Q: How can a small helical binder cover a site where greasy and aromatic side chains lie among charges and hydrogen-bonding groups? The target is ribosomal RNA large subunit methyltransferase H from Bacteroidota, and the binder has 66 residues.

Target: MKIILLLVGKTEFPWVRSGIELYEERLKHYVSYQRIEIQELKATSSLTRQQIKEREGDAIMKYLKPNDELILMDERGEEFTSERFASQIEKKSIHGTKNVVFAIGGAYGFSDDIYKRANEKISLSKMTFSHQMVRVIFLEQLYRAYTIIKGEPYHHK

Starting binder: MTEEELEKFSPEMRIMFFIGFELLESLKDEELLEEYISALKKSKTDEEAEAVFLKYMEIYEERKSR

Folding the sequences together gives this model.
């Protein structure tokens, strides 16, 4: 099984990049993993928020194969404990899912077409984090999920 | 920080503080790491603790770039 983290917008803060790299280096031991960063569109006098979401949605769609599982990181999604998140990932692997794509949207959220395409929506919390912070939090939680699946110790400090 | 000390913060904030701990630990500067932990313990709200976290992430990046 391959996991793809699909991000709308570049990683902007050095500490976010450092955190991403820390957990990506650990993930190499557990799963085939790739990060894709899609260029975020800037609001201009000629582009509305809805138009930006639609163009970003079209860009996301280009990275999806018909049988890819698309999971949106969305505050309205189902909230999971670390144990439940690990269980869901393991289930997909056992069921032979080839590609699981986790998407973190841009500042204006996802287009309607992306919501229609999505297989699942999950939330790591009900709190609103910046899109930059969510990237590191997701990767820490994904690494934690793999330590749970493998029954390995991980510091809970 | 013990689990009891962390209970005053939301689960999401606890994850963020743990990420900060791991980044700062990578600098191998025990005094700086203890300063971070101590400042988090003194914080009363998620907002105060977030400000501490962001302050120490700036320090982390300055030290890493040396």
């Amino acid at each position: 099984m391959k996991i793809i983290l699909l991000l709308v917008g570049k990683t902007e803060f050095p500490w976010v990049r450092s955190g991403i790299e820390l957990y990506e280096e650990r993930l190499k031991h557990y799963v085939s993993y790739q990060r894709i960063e899609i260029q975020e569109l800037k609001a201009t006098s000629s582009l509305t928020r809805q138009q930006i979401k639609e163009r970003e949605g079209d860009a996301i769609m280009k990275y999806l194969k018909p049988n890819d599982e698309l999971i949106l990181m969305d505050e309205r999604g189902e909230e999971f404990t670390s144990e439940r998140f690990a269980s869901q990932i393991e289930k997909k692997s056992i069921h032979g899912t080839k590609n699981v794509v986790f998407a973190i949207g841009g500042a204006y959220g996802f287009s309607d077409d992306i919501y229609k395409r999505a297989n699942e929506k999950i939330s790591l919390s009900k709190m609103t984090f910046s899109h930059q912070m969510v990237r590191v939090i997701f990767l820490e939680q994904l690494y934690r999920a793999y330590t749970i699946i493998k029954g390995e110790p991980y510091h809970h400090k | 920080m013990t689990e009891e000390e962390l209970e005053k913060f939301s689960p999401e904030m606890r994850i963020m503080f743990f990420i900060g701990f791991e980044l700062l630990e990578s600098l191998k500067d025990e005094e700086l790491l203890e300063e971070y932990i101590s400042a988090l313990k003194k914080s009363k709200t998620d907002e105060e603790a977030e400000a501490v976290f962001l302050k120490y992430m700036e320090i982390y990046e300055e030290r890493k770039s040396r």

A: It has to bury the nonpolar surface while leaving polar groups with partners or access to water. The starting design meets the site with helices 2 and 4. All structures and binding effects here are computed, and none is measured in a laboratory. Each trial is compared with the reference, the best design so far.

Q: The first trial makes three swaps in helix 2: I15->K, F21->P and L23->R. What happens?

A: Predicted binding is far weaker. In the reference, I15 rests on target I137, F21 on target K157, and L23 on target S18, G19 and L22. The variant cannot be placed reliably, so its contacts are unknown. Burying new charges and putting proline in a helix are both plausible costs, but they cannot be separated here.

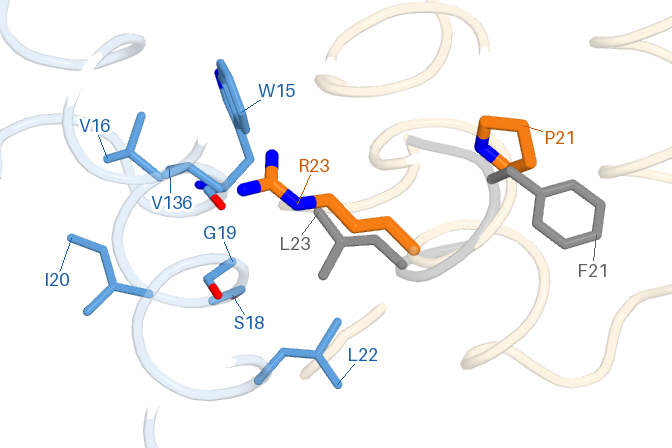
L23->R and F21->P, with the variant laid onto the reference pose near target S18, G19 and L22; old side chains are gray, new ones orange and target residues blue. Only one of the repeated predictions is pictured each time, with dashes for its possible hydrogen bonds; the text goes by what most predictions agree on, which may be fewer bonds.

Q: What about P11->R alone, also in helix 2?

A: It is predicted to be advantageous, and it joins the reference. Proline has no lasting contact, whereas arginine hydrogen-bonds to target S82 and Q141. Binder M16 also gains packing against target F129. The long side chain probably helps by reaching polar partners that proline cannot.

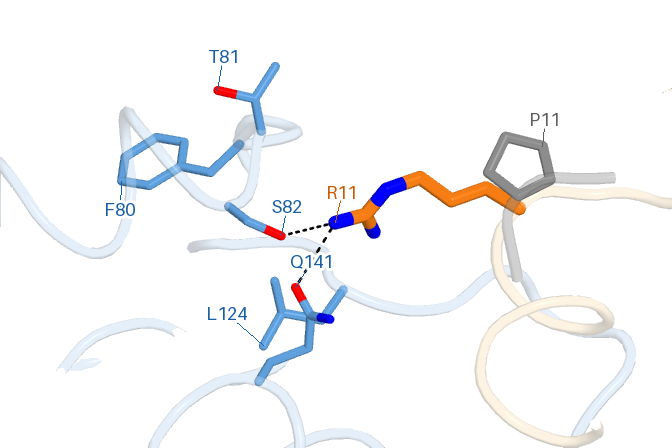
P11->R beside target F80, T81, S82, L124 and Q141.

Q: How do E12->G and F21->Y in helix 2 fare with A39->G in helix 3?

A: They are predicted to be tolerated, with no clear gain, so the reference stays. E12 lies against target S125 and F129 and hydrogen-bonds to the K126 backbone, while glycine only grazes the first two. Binder positions 21 and 39 have no stable contact either way. New packing on target T81 and M127 may offset the losses, which include some helix 4 contacts.

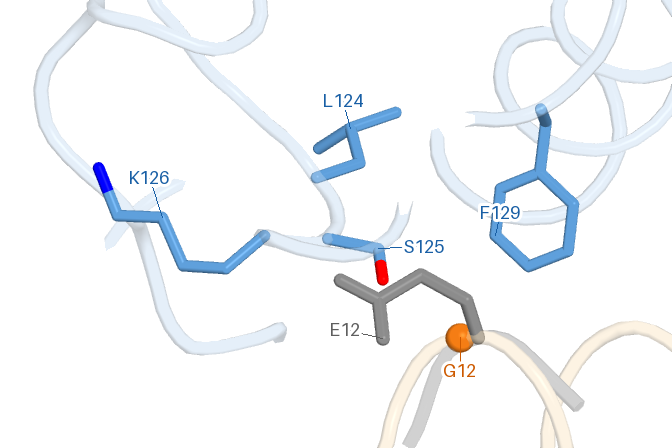
E12->G beside target S125, K126 and F129.

Q: And F17->Y in helix 2, which adds just a hydroxyl?

A: That swap is expected to hurt and is dropped. Neither ring keeps contact with the target, so direct contacts don't explain it. The effect may be indirect, since binder E22 loses its hydrogen bonds to target Y23 and Y154, and binder M13 leaves target F129.

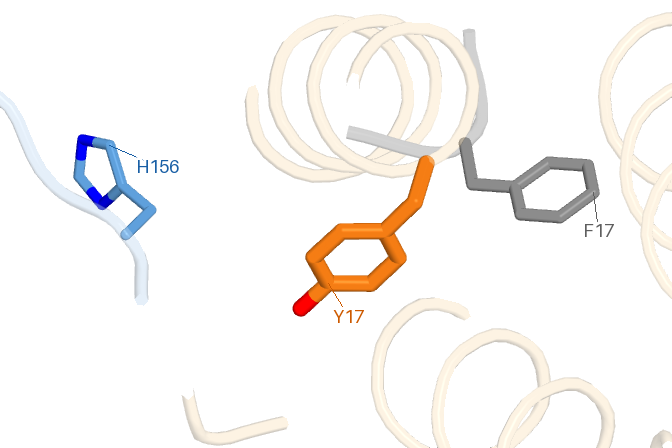
F17->Y with target H156.

Q: In helix 4, what comes of F53->L, Y60->N and E61->F?

A: The set is predicted to be very damaging. F53 sits against target W15 and Y60 against target S18, and their smaller replacements hold neither. F61 still touches target P14 but gives up glutamate's packing on W15 and its hydrogen bonds to S18 and the W15 backbone. The grip on this patch seems to loosen, though no single swap can be blamed.

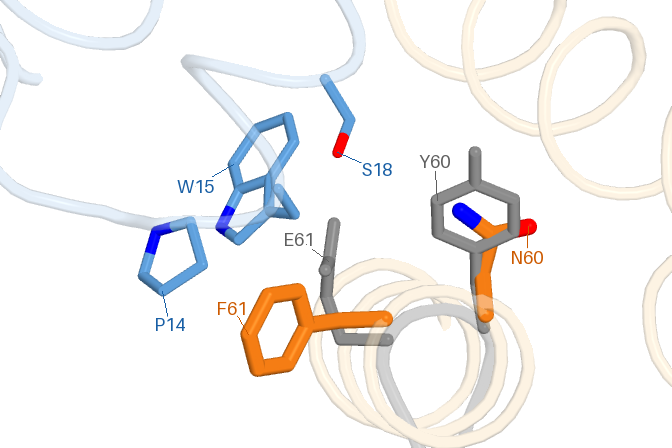
E61->F and Y60->N beside target P14, W15 and S18.

Q: What if the only swap is E61->M?

A: It underperforms the reference in silico. Methionine keeps the packing on target P14 and W15 but loses the hydrogen bonds to S18 and the W15 backbone. Binder L54 and K64 lose contacts too. This suggests that the carboxylate supplies something a similarly sized nonpolar group cannot.

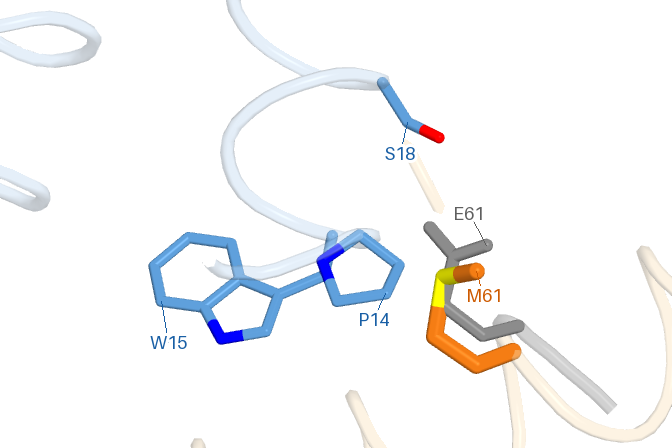
E61->M beside target P14, W15 and S18.

Q: How about F18->H and E22->D in helix 2, with L54->F in helix 4?

A: Predicted binding is stronger, and all three swaps join R11 in the reference. H18 keeps phenylalanine's packing on target E140 and Y154 and adds a hydrogen bond to Y154. The shorter D22 gives up its own bond to that tyrosine but retains the hydrogen bond to target Y23 and the salt bridge with R26. Position 54 shifts from target W15 to M133, while binder Y60 gains contact with W15. A polar ring plausibly suits the surroundings of position 18, but the credit belongs to the set.

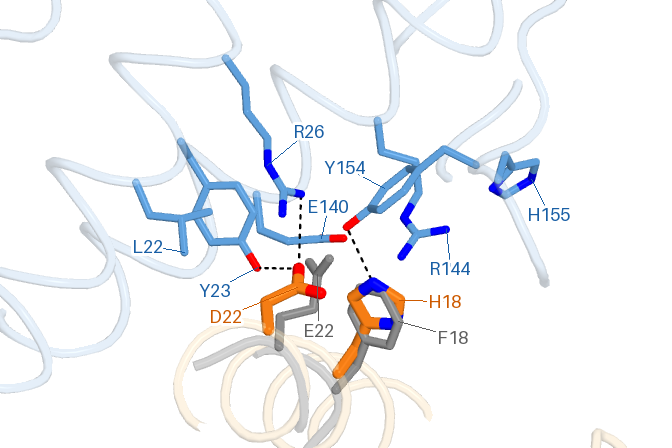
E22->D and F18->H among target Y23, R26, E140 and Y154.

Q: What follows from M16->F and D22->Y in helix 2, plus E61->I in helix 4?

A: They are predicted to be very harmful, and no dependable pose emerges. In the reference, flexible M16 fits among target W15, F129 and I137, where a rigid ring may be awkward. Tyrosine removes the charge that pairs with target R26, and isoleucine's side chain cannot hydrogen-bond to the W15 backbone. Any of these could contribute.

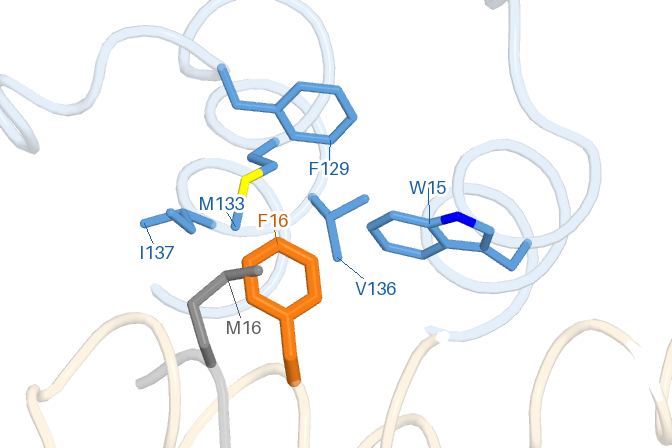
M16->F among target W15, F129, M133 and I137.

Q: And E12->D and I19->W in helix 2, with M57->L in helix 4?

A: This variant underperforms by a wide margin in silico. I19 nestles among target Y23, V136, I137 and E140; tryptophan keeps only V136 of these and lies against W15, G19 and M133. Binder F53 and Y60 both lose target W15. Since D12 still hydrogen-bonds to the target loop around K126 and L57 still touches W15, bulk at position 19 is the likeliest cause, though it is not isolated.

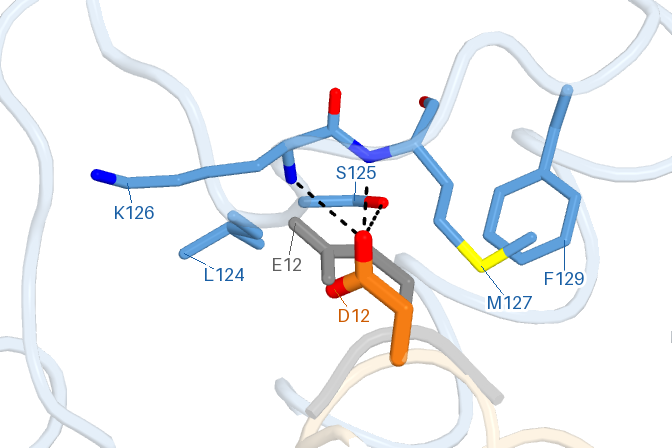
E12->D beside target S125, K126, M127 and F129.

Q: What about E3->I in helix 1, with E50->D and K64->R in helix 4?

A: They are predicted to be harmless but no better, and are not kept. E3 and E50 only brush the target, and their replacements make no lasting contact. Unlike the lysine, R64 hydrogen-bonds to target S18 and forms a salt bridge with target E21. Meanwhile binder E12 loses target K126 and binder F54 loses target M133, so gains and losses may cancel.

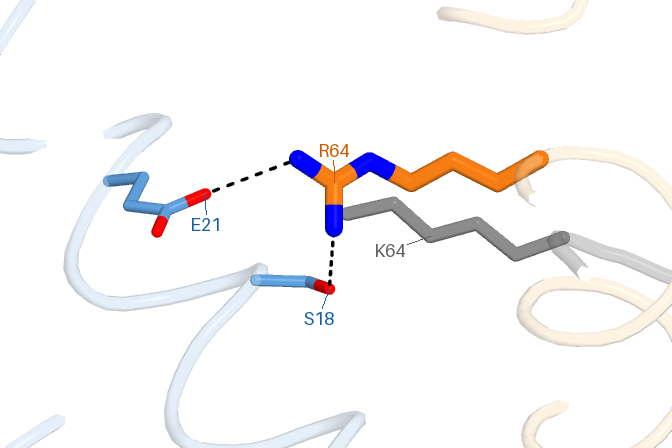
K64->R beside target S18 and E21.

Q: What does F53->A do by itself in helix 4?

A: Predicted binding is weaker. Alanine loses the ring's contact with target W15, and binder Y60 slips off that tryptophan too. A large side chain here probably both covers W15 and supports the neighboring packing.

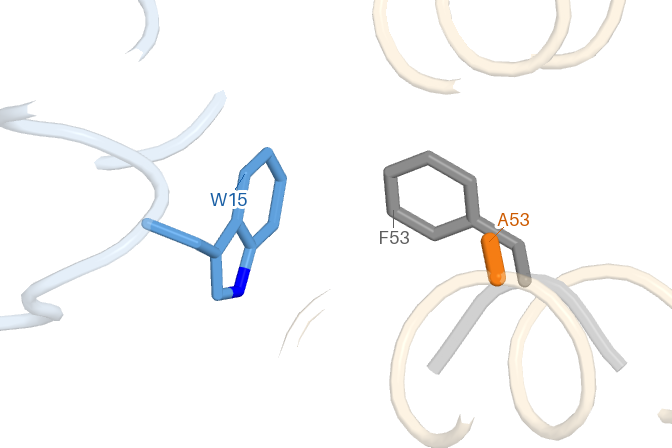
F53->A beside target W15.

Q: Suppose I19->S in helix 2 comes with F53->Y and Y60->F in helix 4?

A: That is expected to hurt greatly. Serine only skims target Y23 and V136 and loses isoleucine's contacts with I137 and E140. Y53 keeps target W15 and adds M133, while F60 keeps target S18 but loses W15. An underfilled hydrophobic spot at position 19 is a reasonable suspect, and binder D22 also ends up near the like charge of target E140.

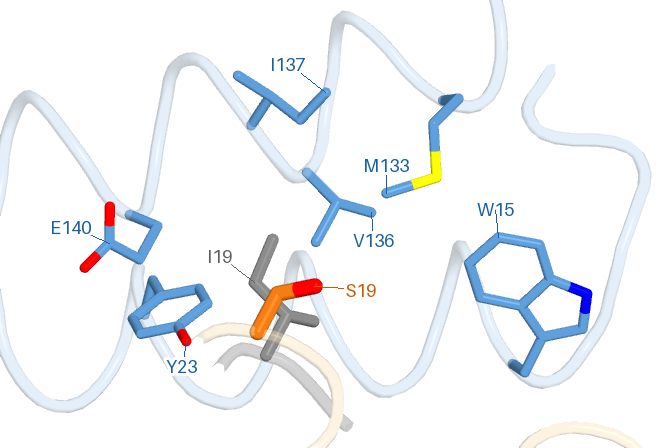
I19->S among target Y23, V136, I137 and E140.

Q: How does D22->N in helix 2 fare with F54->P and E61->L in helix 4?

A: The combination is predicted to be severely damaging. N22 hydrogen-bonds to target Y23 and Y154 but lacks the salt bridge with R26. Proline loses target M133 and may distort its helix. L61 preserves packing on target P14 and W15 without the backbone hydrogen bond. Each swap thus has a possible cost.

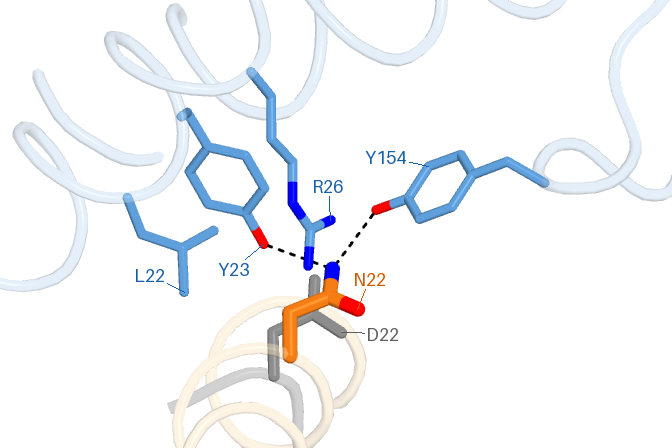
D22->N beside target Y23, R26 and Y154.

Q: What about F21->Y in helix 2, this time alone?

A: Predicted binding is about the same, so the reference keeps F21. Phenylalanine has no persistent contact here, whereas tyrosine leans on target H156 and K157 and hydrogen-bonds to the K157 backbone. These residues end the target chain, and their likely mobility may make such contacts worth little.

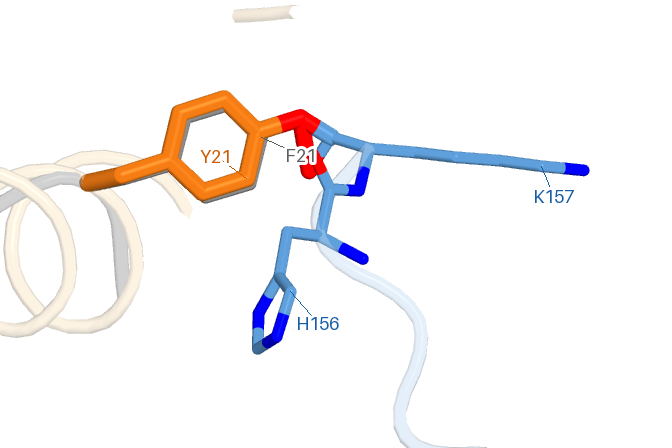
F21->Y beside target H156 and K157.

Q: And M16->R and D22->F in helix 2, with M57->R in helix 4?

A: They are predicted to be highly harmful, and the binder sits in a different pose. R16 leaves methionine's nonpolar partners and lands near the like charge of target R26. F22 trades target Y23 and R26 for W15 and M133. Position 57 moves from target W15 to a salt bridge with E140, close to positive R144. Reversing the pattern of greasy and charged residues probably makes the original fit untenable.

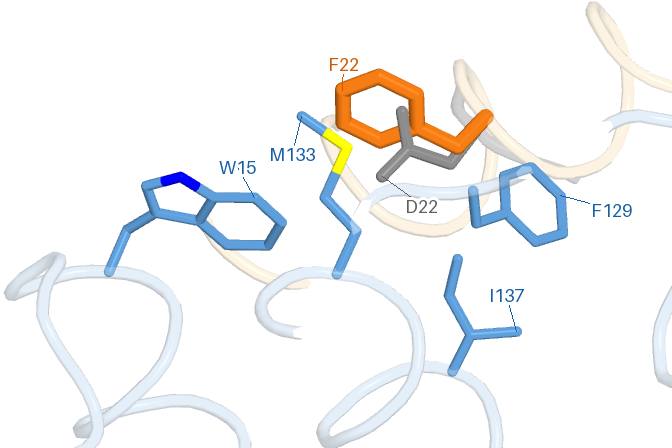
D22->F, with the old binder laid onto the new pose, near target W15, F129, M133 and I137.

Q: What happens with D22->S alone?

A: It underperforms in silico. Serine still hydrogen-bonds to target Y23 and now touches target L22, but the R26 salt bridge and the packing on Y23 disappear. Binder H18 also loses its hold on target Y154. A hydrogen bond alone seems unable to replace the acid.

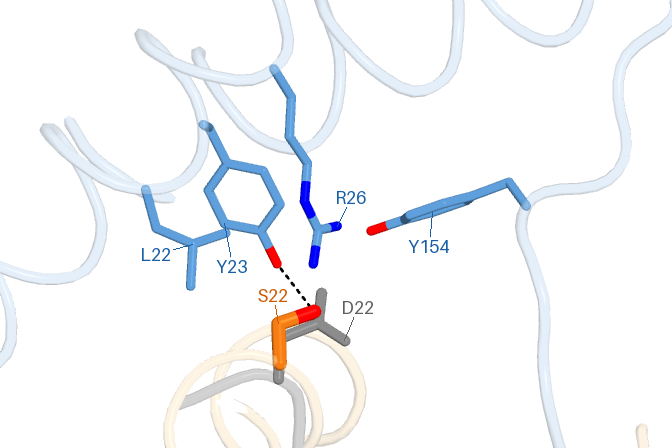
D22->S beside target L22, Y23, R26 and Y154.

Q: Which design comes out best overall?

A: The one carrying P11->R, F18->H, E22->D and L54->F. It far outperforms the start in silico, and its interface is predicted with confidence.

Final binder: MTEEELEKFSREMRIMFHIGFDLLESLKDEELLEEYISALKKSKTDEEAEAVFFKYMEIYEERKSR

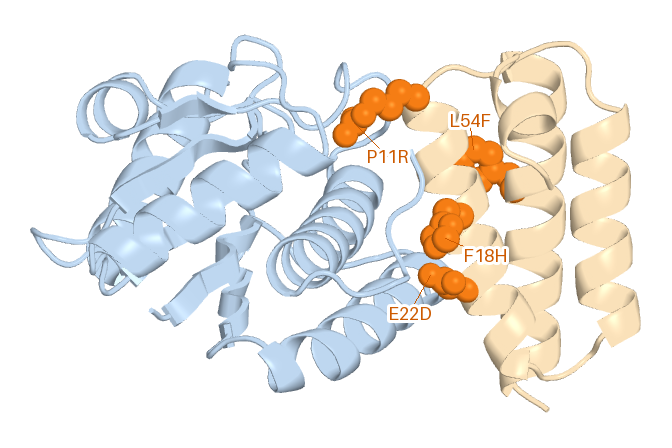
The whole final complex, with the target pale blue, the binder pale orange and side chains that differ from the start as orange spheres.

Q: So what does this target want from a binder?

A: The predictions favor a nonpolar center with polar anchors around it. On helix 2, medium-sized hydrophobic residues I15, M16 and I19 cover the surface around target I137. On helix 4, F53, M57 and Y60 gather on target W15, with F54 on target M133. Among these, only the large side chain at 53 is supported by an isolated swap.

For anchors, they favor arginine at 11, reaching target Q141 and the F80 and L124 backbones, and an acid at 22 for target Y23 and R26. Glutamate at 61 serves the target W15 backbone, and histidine at 18, favored as part of a set, pairs with target Y154.

They disfavor trimming position 53, removing either acid, or placing tyrosine at 17. Combined swaps also caution against charges in the nonpolar center, prolines within helices, and much larger or smaller residues at 19. Extra contacts at the rim, as from 21 or 64, need not strengthen predicted binding.